# Tuning a minibinder against acetylglutamate kinase

The target was acetylglutamate kinase from Eubacteriales.

Target sequence: MIKLQNTIPLERRYTFEELNILTNLIMLWNRYAIWTRSLMISTFLDLPQDEAIRKRLYDLPLEFYNTLRVFFGERIAQEFSNYFQKHLVLQAQLNQALSNQDQEGADQFTMDLYQNADEIAAFLGQFPYWEEAMWKQYLYNDITLYLQEARAYLAGDYESEIEIYERILLNATDLGEYMTRGILGF

Starting minibinder: MKRKKVARKILERLVEYGKEEDEFIYRLARTALEVAGDDEDLAEDIAKSFYEIARERGTAEVIEEVLEE

Modelled complex:
């Protein structure tokens, strides 16, 4: 007898309320990916809407704060928001260094991004249903893909940039799901 | 009753209620207690947020019972 595969999902079934949390967090992490790409392109092309894009992107720490405080209170939500805002600032600095062909600066901000990811992963890893290693894996994947996307764009390899961007969006969905699982305690 | 002791008691009561009546509340309150640990200020901070959740779900009377003790 050949089993086709045990394809029963390992994820648990969501109630309506749990699905709303999942959907919101997937949306927030995807908005992060969308607006960080918009900022990257705006910086590389010196577009006039760069400041408006920055303003929209920097609303996301507050949006994560407002979601997380419901479950963990304001102190924890504020700490995450601070780490997340630092991440956004570092990405903007990386964009500027790459745009200026400042390889030393780009290398430094890349290292700072991985260090920030370590801080986020260590912070979230204190919670009973999140693992530091899993957070590090997802956050490192985002940083690595972002740098690869930026370099592909600067090289004029737009097909590769878009393919990498699709992977970034899939990773953002995984981030939203993983954040949700730790909130829901499974 | 001191506010901080009330906060932890609210979370504990929500765990008890949730075990029997609402798995969603149970898991959230269980996670909140584990997160708070021995930090009474954090327990108070989290418990305030749970009152809002309980009100939306029609379970605010569980919290109000503890507050009247």
């Amino acid at each position: 007898m050949i089993k086709l595969q045990n394809t029963i999902p390992l994820e648990r079934r969501y109630t309506f309320e749990e699905l709303n949390i999942l959907t919101n967090l997937i949306m927030l992490w995807n908005r992060y990916a969308i607006w960080t790409r918009s900022l990257m392109i705006s910086t590389f092309l010196d577009l006039p809407q760069d400041e408006a894009i920055r303003k929209r992107l920097y609303d996301l720490p507050l949006e994560f704060y407002n979601t997380l405080r419901v479950f963990f209170g304001e102190r924890i939500a504020q700490e995450f928001s601070n780490y997340f805002q630092k991440h956004l600032v570092l990405q903007a600095q990386l964009n500027q260094a790459l745009s200026n062909q400042d390889q030393e600066g780009a290398d430094q901000f890349t290292m700072d991004l991985y260090q920030n990811a370590d801080e986020i992963a260590a912070f979230l890893g204190q919670f009973p249903y999140w693992e530091e290693a899993m957070w590090k894996q997802y956050l490192y994947n985002d940083i690595t893909l972002y740098l690869q996307e930026a370099r592909a764009y600067l090289a004029g390899d737009y097909e590769s940039e878009i393919e990498i961007y699709e992977r970034i969006l899939l990773n953002a969905t995984d981030l939203g799901e993983y954040m949700t699982r730790g909130i829901l305690g499974f | 009753m001191k506010r901080k002791k009330v906060a932890r008691k609210i979370l504990e009561r929500l765990v008890e209620y949730g075990k029997e009546e609402d798995e969603f509340i149970y898991r959230l309150a269980r996670t909140a207690l584990e997160v708070a640990g021995d930090d009474e200020d954090l327990a108070e901070d989290i418990a305030k947020s749970f009152y809002e959740i309980a009100r939306e779900r029609g379970t605010a009377e569980v919290i109000e019972e503890v507050l009247e003790e």

All structures and binding effects described here were computed, not measured.

## 1. A60->E

A60 lay in the binder's fourth helix, with unknown contacts because the starting design could not be placed reliably on the target. For binding, A60->E was predicted to be beneficial, and this candidate became the working design. E60 formed no stable contact with the target, so the interface did not explain the gain.

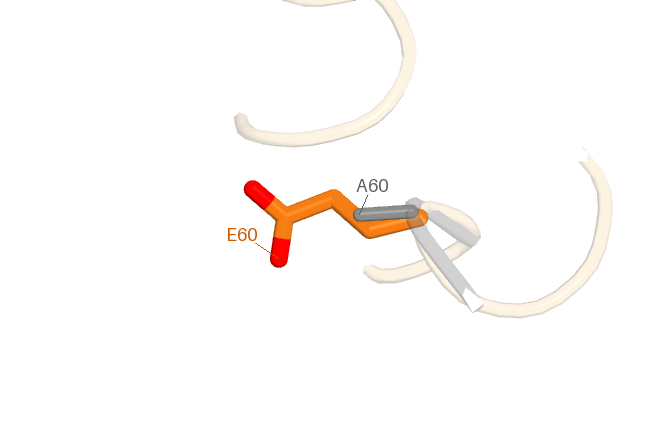
A60->E, with no target residue near enough to draw; close-ups show the old side chain in gray, the new in orange and target residues in blue. Each close-up shows one of several predicted models, with close polar atoms joined by dashes; the discussion ignores those that don't recur across predictions.

## 2. D41->N

D41, in the binder's third helix, just grazed target R75. Incorporating D41->N was predicted to reduce affinity sharply. The candidate had no dependable docking position. Asparagine keeps the shape but drops the charge, so attraction to R75 may have mattered more than the faint contact suggested.

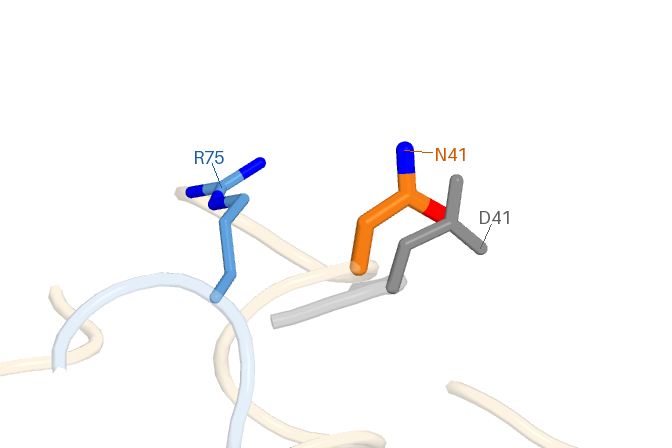
D41->N beside target R75.

## 3. L28->F

From the binder's second helix, L28 rested against target F71 and I183. As a result of L28->F, predicted affinity fell steeply. No convincing complex emerged, perhaps because a rigid ring was too bulky for this hydrophobic spot.

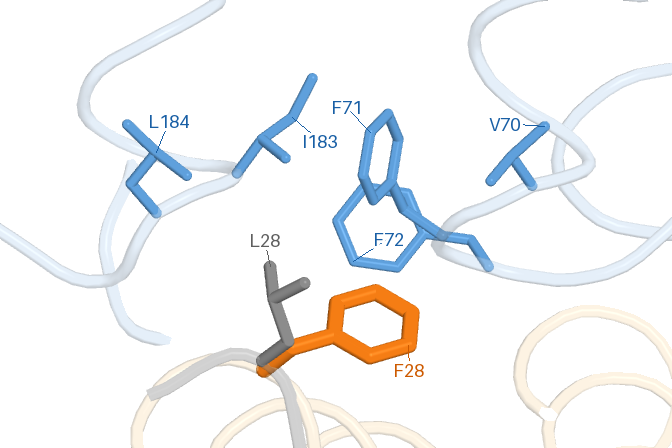
L28->F overlaid on the earlier pose, near target F71 and I183.

## 4. I46->L

I46, in the binder's third helix, leaned on target F72. With I46->L, binding was expected to drop far below that of the working design. The binder's placement became uncertain. These side chains share a size but branch differently, suggesting that the fit against F72 depended on shape.

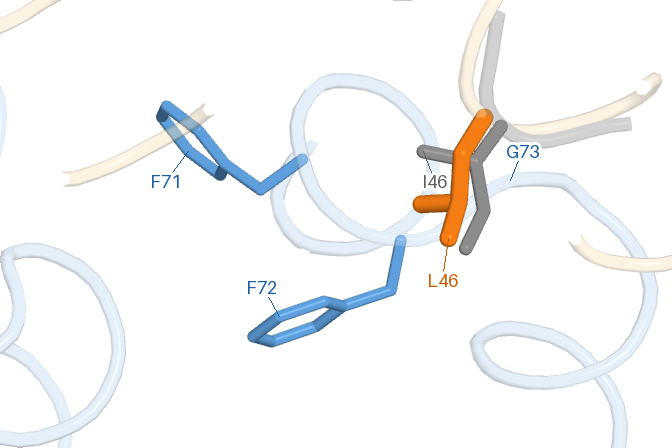
I46->L overlaid on the earlier pose, near target F71, F72 and G73.

## 5. V35->E

V35, in the binder's second helix, nestled among target F72, F127 and P128. Under V35->E, predicted binding was much worse. No reliable arrangement was found, probably because a long, charged side chain was costly to bury among nonpolar rings.

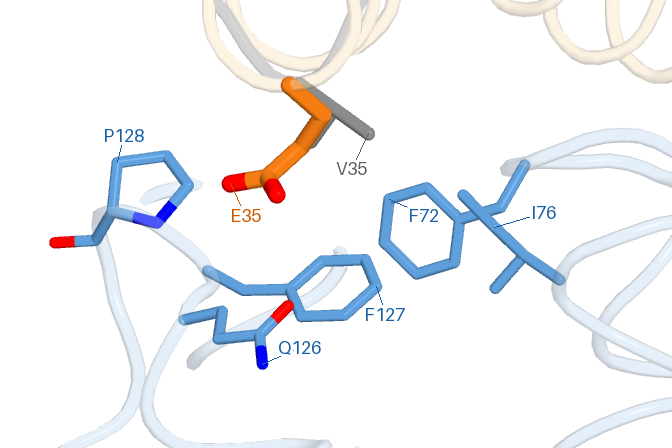
V35->E overlaid on the earlier pose, near target F72, F127 and P128.

## 6. R27->Q

R27, in the binder's second helix, formed a salt bridge with target E18, hydrogen-bonded to the L184 backbone and lay against L184 and F186. For binding, R27->Q was predicted to be highly detrimental. The docking became doubtful, plausibly because neutral glutamine could not supply the salt bridge.

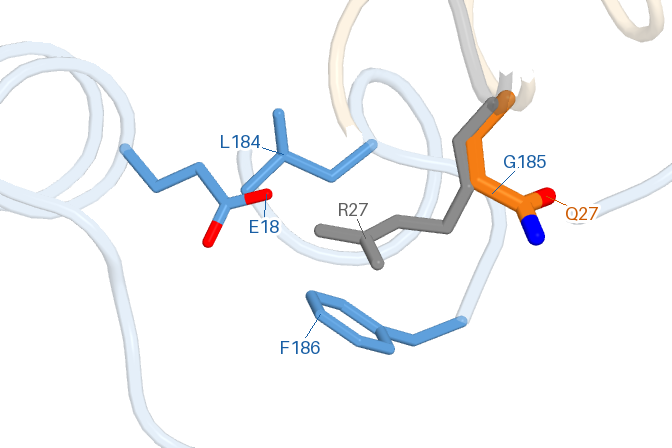
R27->Q overlaid on the earlier pose, near target E18, L184 and F186.

## 7. F24->H

F24, also in the binder's second helix, pressed against target E17, E18, I21 and L184. Incorporating F24->H was expected to cut affinity severely. The candidate lacked a well-defined binding mode. Histidine's smaller, polar ring probably covered I21 and the glutamates' carbon stems poorly.

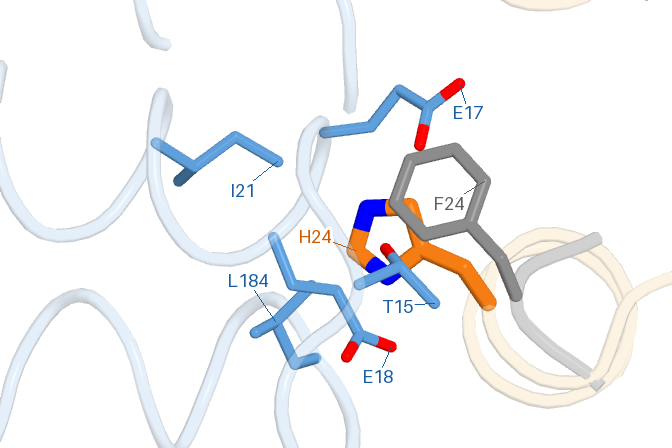
F24->H overlaid on the earlier pose, near target E17, E18, I21 and L184.

## 8. R30->F

From the same binder helix, R30 hydrogen-bonded to target Y129 and the G185 backbone. As a result of R30->F, modelled affinity decreased greatly. The complex could not be modelled with confidence. Phenylalanine has no side-chain donors, and likely left these polar partners unserved.

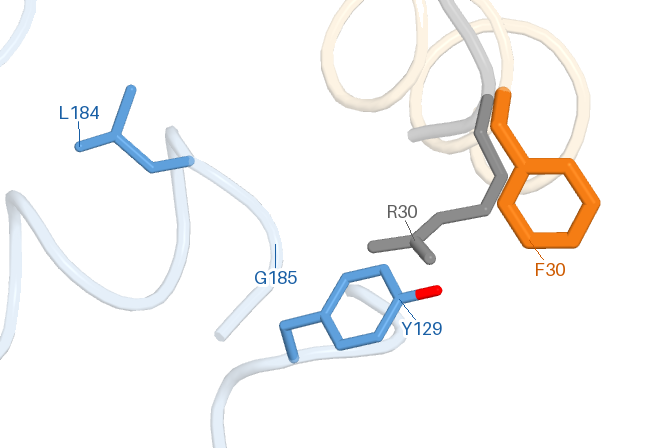
R30->F overlaid on the earlier pose, near target Y129 and G185.

## 9. R27->K + T59->A

Binder R27 engaged target E18, L184 and F186, while T59, in the fourth helix, had no lasting target contact. With both changes, binding was expected to rise above that of the working design, and both were carried forward.

K27 kept only the E18 salt bridge, and A59 stayed clear of the target. Binder L28 also lost target I183, and binder R30 lost its bond to target Y129. These losses left the gain unexplained, and neither change could be credited alone. Still, the contrast with glutamine suggested that position 27 chiefly needed a positive charge.

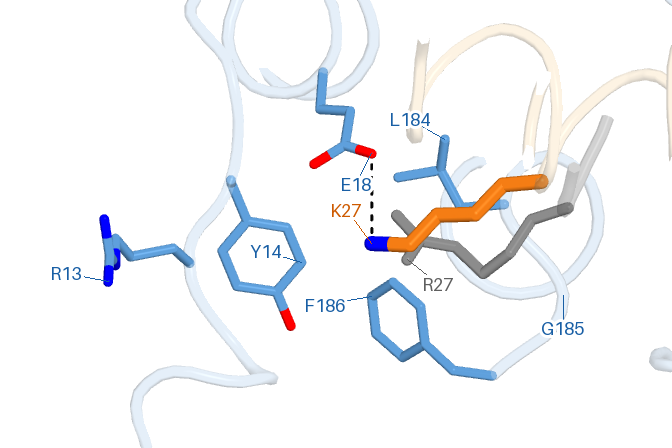
R27->K near target E18, L184 and F186.

## 10. F24->Y + L42->F

Binder F24 now touched target E17, E18 and I21, while L42, in the third helix, lay against target R75 and I76. Under F24->Y + L42->F, predicted binding was far worse. The candidate found no trustworthy placement. The added hydroxyl at 24, the extra bulk at 42, or both could have been responsible.

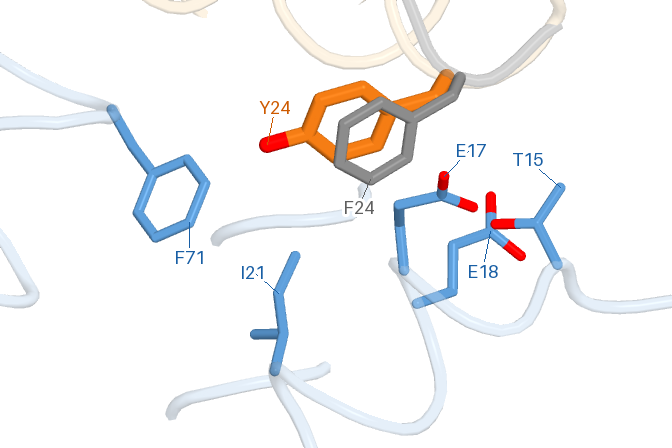
F24->Y overlaid on the earlier pose, near target E17, E18 and I21.

## 11. T31->V

T31, in the binder's second helix, sat against target F72 and Y129. For binding, T31->V was predicted to be strongly beneficial, and it joined the working design. V31 touched the same two residues, and binder R30 regained its hydrogen bond to target Y129. Replacing a hydroxyl with a methyl preserved the shape and probably suited the aromatic surroundings better.

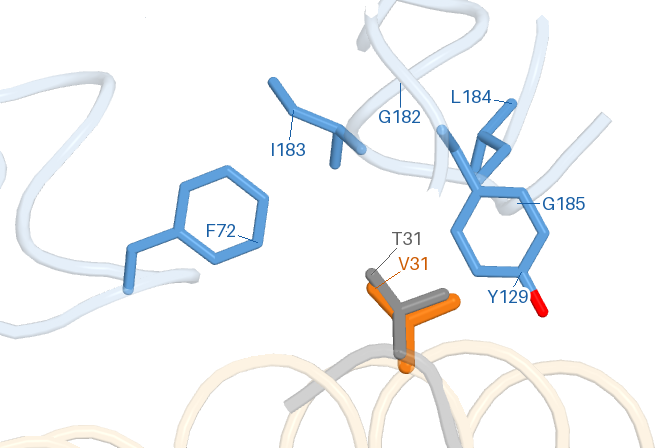
T31->V near target F72, Y129, I183 and L184.

## 12. R30->Q

Binder R30 was once again hydrogen-bonded to target Y129. Incorporating R30->Q was predicted to reduce affinity substantially. Q30 held no persistent contact with the target. Glutamine can donate hydrogen bonds, so this result, alongside phenylalanine's, suggested that arginine's reach or charge mattered too.

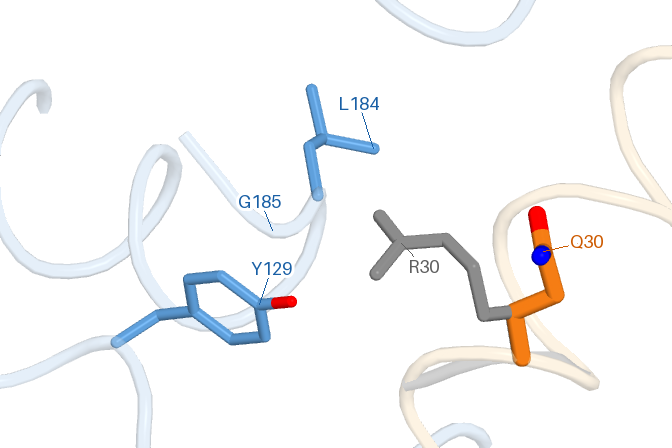
R30->Q near target Y129 and G185.

## 13. S49->W

S49, in the binder's third helix, hydrogen-bonded to the backbone of target R69 and touched V70. As a result of S49->W, computed affinity dropped sharply. The binder no longer docked convincingly. Tryptophan removed the hydroxyl and was probably too large for so close an approach to the target backbone.

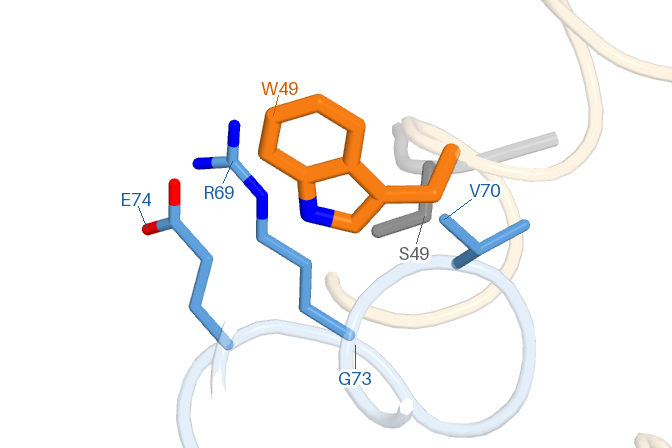
S49->W near target R69, V70, G73 and E74.

## 14. V35->T

Binder V35 still contacted target F72, F127 and P128. With V35->T, binding was expected to increase relative to the working design, and the change was kept. T35 retained only F127, so the contacts did not account for the gain. Unlike glutamate, threonine is uncharged and valine-sized, which may explain why it was tolerated.

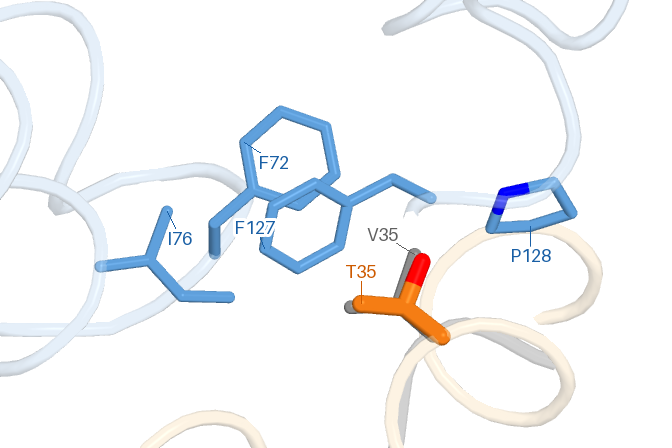
V35->T near target F72, F127 and P128.

## 15. L42->V

Binder L42 rested on target R75 and I76. Under L42->V, predicted binding was much worse. V42 only brushed I76. Binder F24 lost target E18 and binder V31 lost target F72, although a like-charge approach between binder D45 and target E74 also disappeared. Valine was probably too short, loosening the fit well beyond its own position.

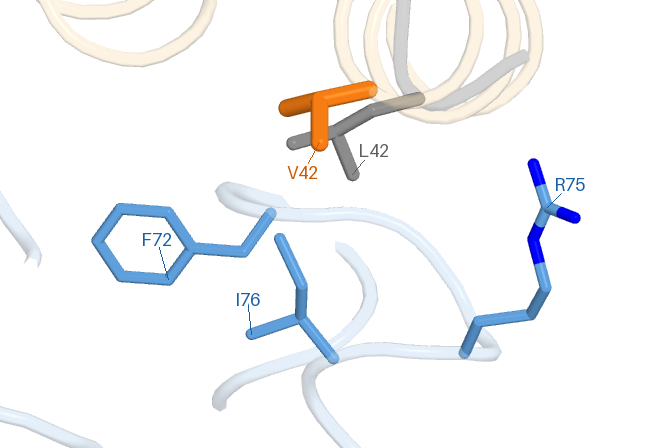
L42->V near target F72, R75 and I76.

## 16. L42->N + R57->M

In the binder's third helix, L42 contacted target R75 and I76, while R57 lay along target E17 and formed a salt bridge with it. For binding, the pair was predicted to be highly detrimental.

N42 hydrogen-bonded to R75 but lost I76, M57 scarcely reached E17, and binder V31 lost target F72. The new hydrogen bond apparently could not offset the lost packing and salt bridge, though the two changes' effects could not be separated.

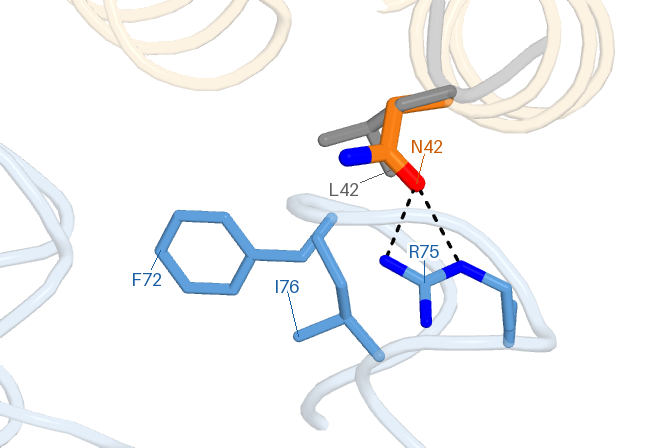
L42->N near target F72, R75 and I76.

## The final design

The best design was candidate 14, carrying R27->K + T31->V + V35->T + T59->A + A60->E. It had a confidently modelled interface and was predicted to bind far better than the start.

Final sequence: MKRKKVARKILERLVEYGKEEDEFIYKLARVALETAGDDEDLAEDIAKSFYEIARERGAEEVIEEVLEE

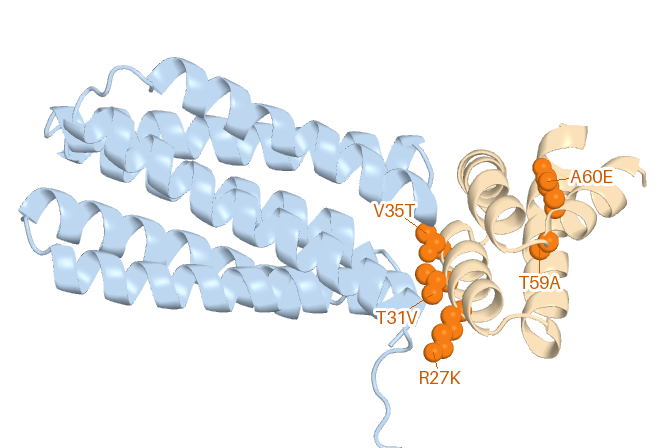
The final complex, with the target in pale blue, the binder in pale orange and side chains that differ from the start as orange spheres.

## What the target wanted from a binder

The predictions favored closely fitted hydrophobic side chains on the binder's second and third helices. Binder F24 covered target I21, L28 met F71, L42 met I76, and I46 met F72. Binder V31, preferred over threonine, settled among target F72, Y129, I183 and L184. Small, uncharged residues suited binder positions 35 and 49, with threonine against target F127 and serine at the R69 backbone.

Around this core, the predictions favored a positive charge at binder position 27 for target E18, arginine at 30 for Y129 and G185, and aspartate at 41, possibly for R75. The final model also paired binder R57 with target E17, D39 with R75, E34 with Y129, I53 with V70, and D45 with the E74 and R75 backbone, though none of these was tested alone.

The predictions argued against large rings at binder positions 28 and 49, a polar ring at 24, a negative charge at 35, shortening 42, and neutralizing 27, 30 or 41. Even moving a branch point, as at 46, came at a large predicted cost.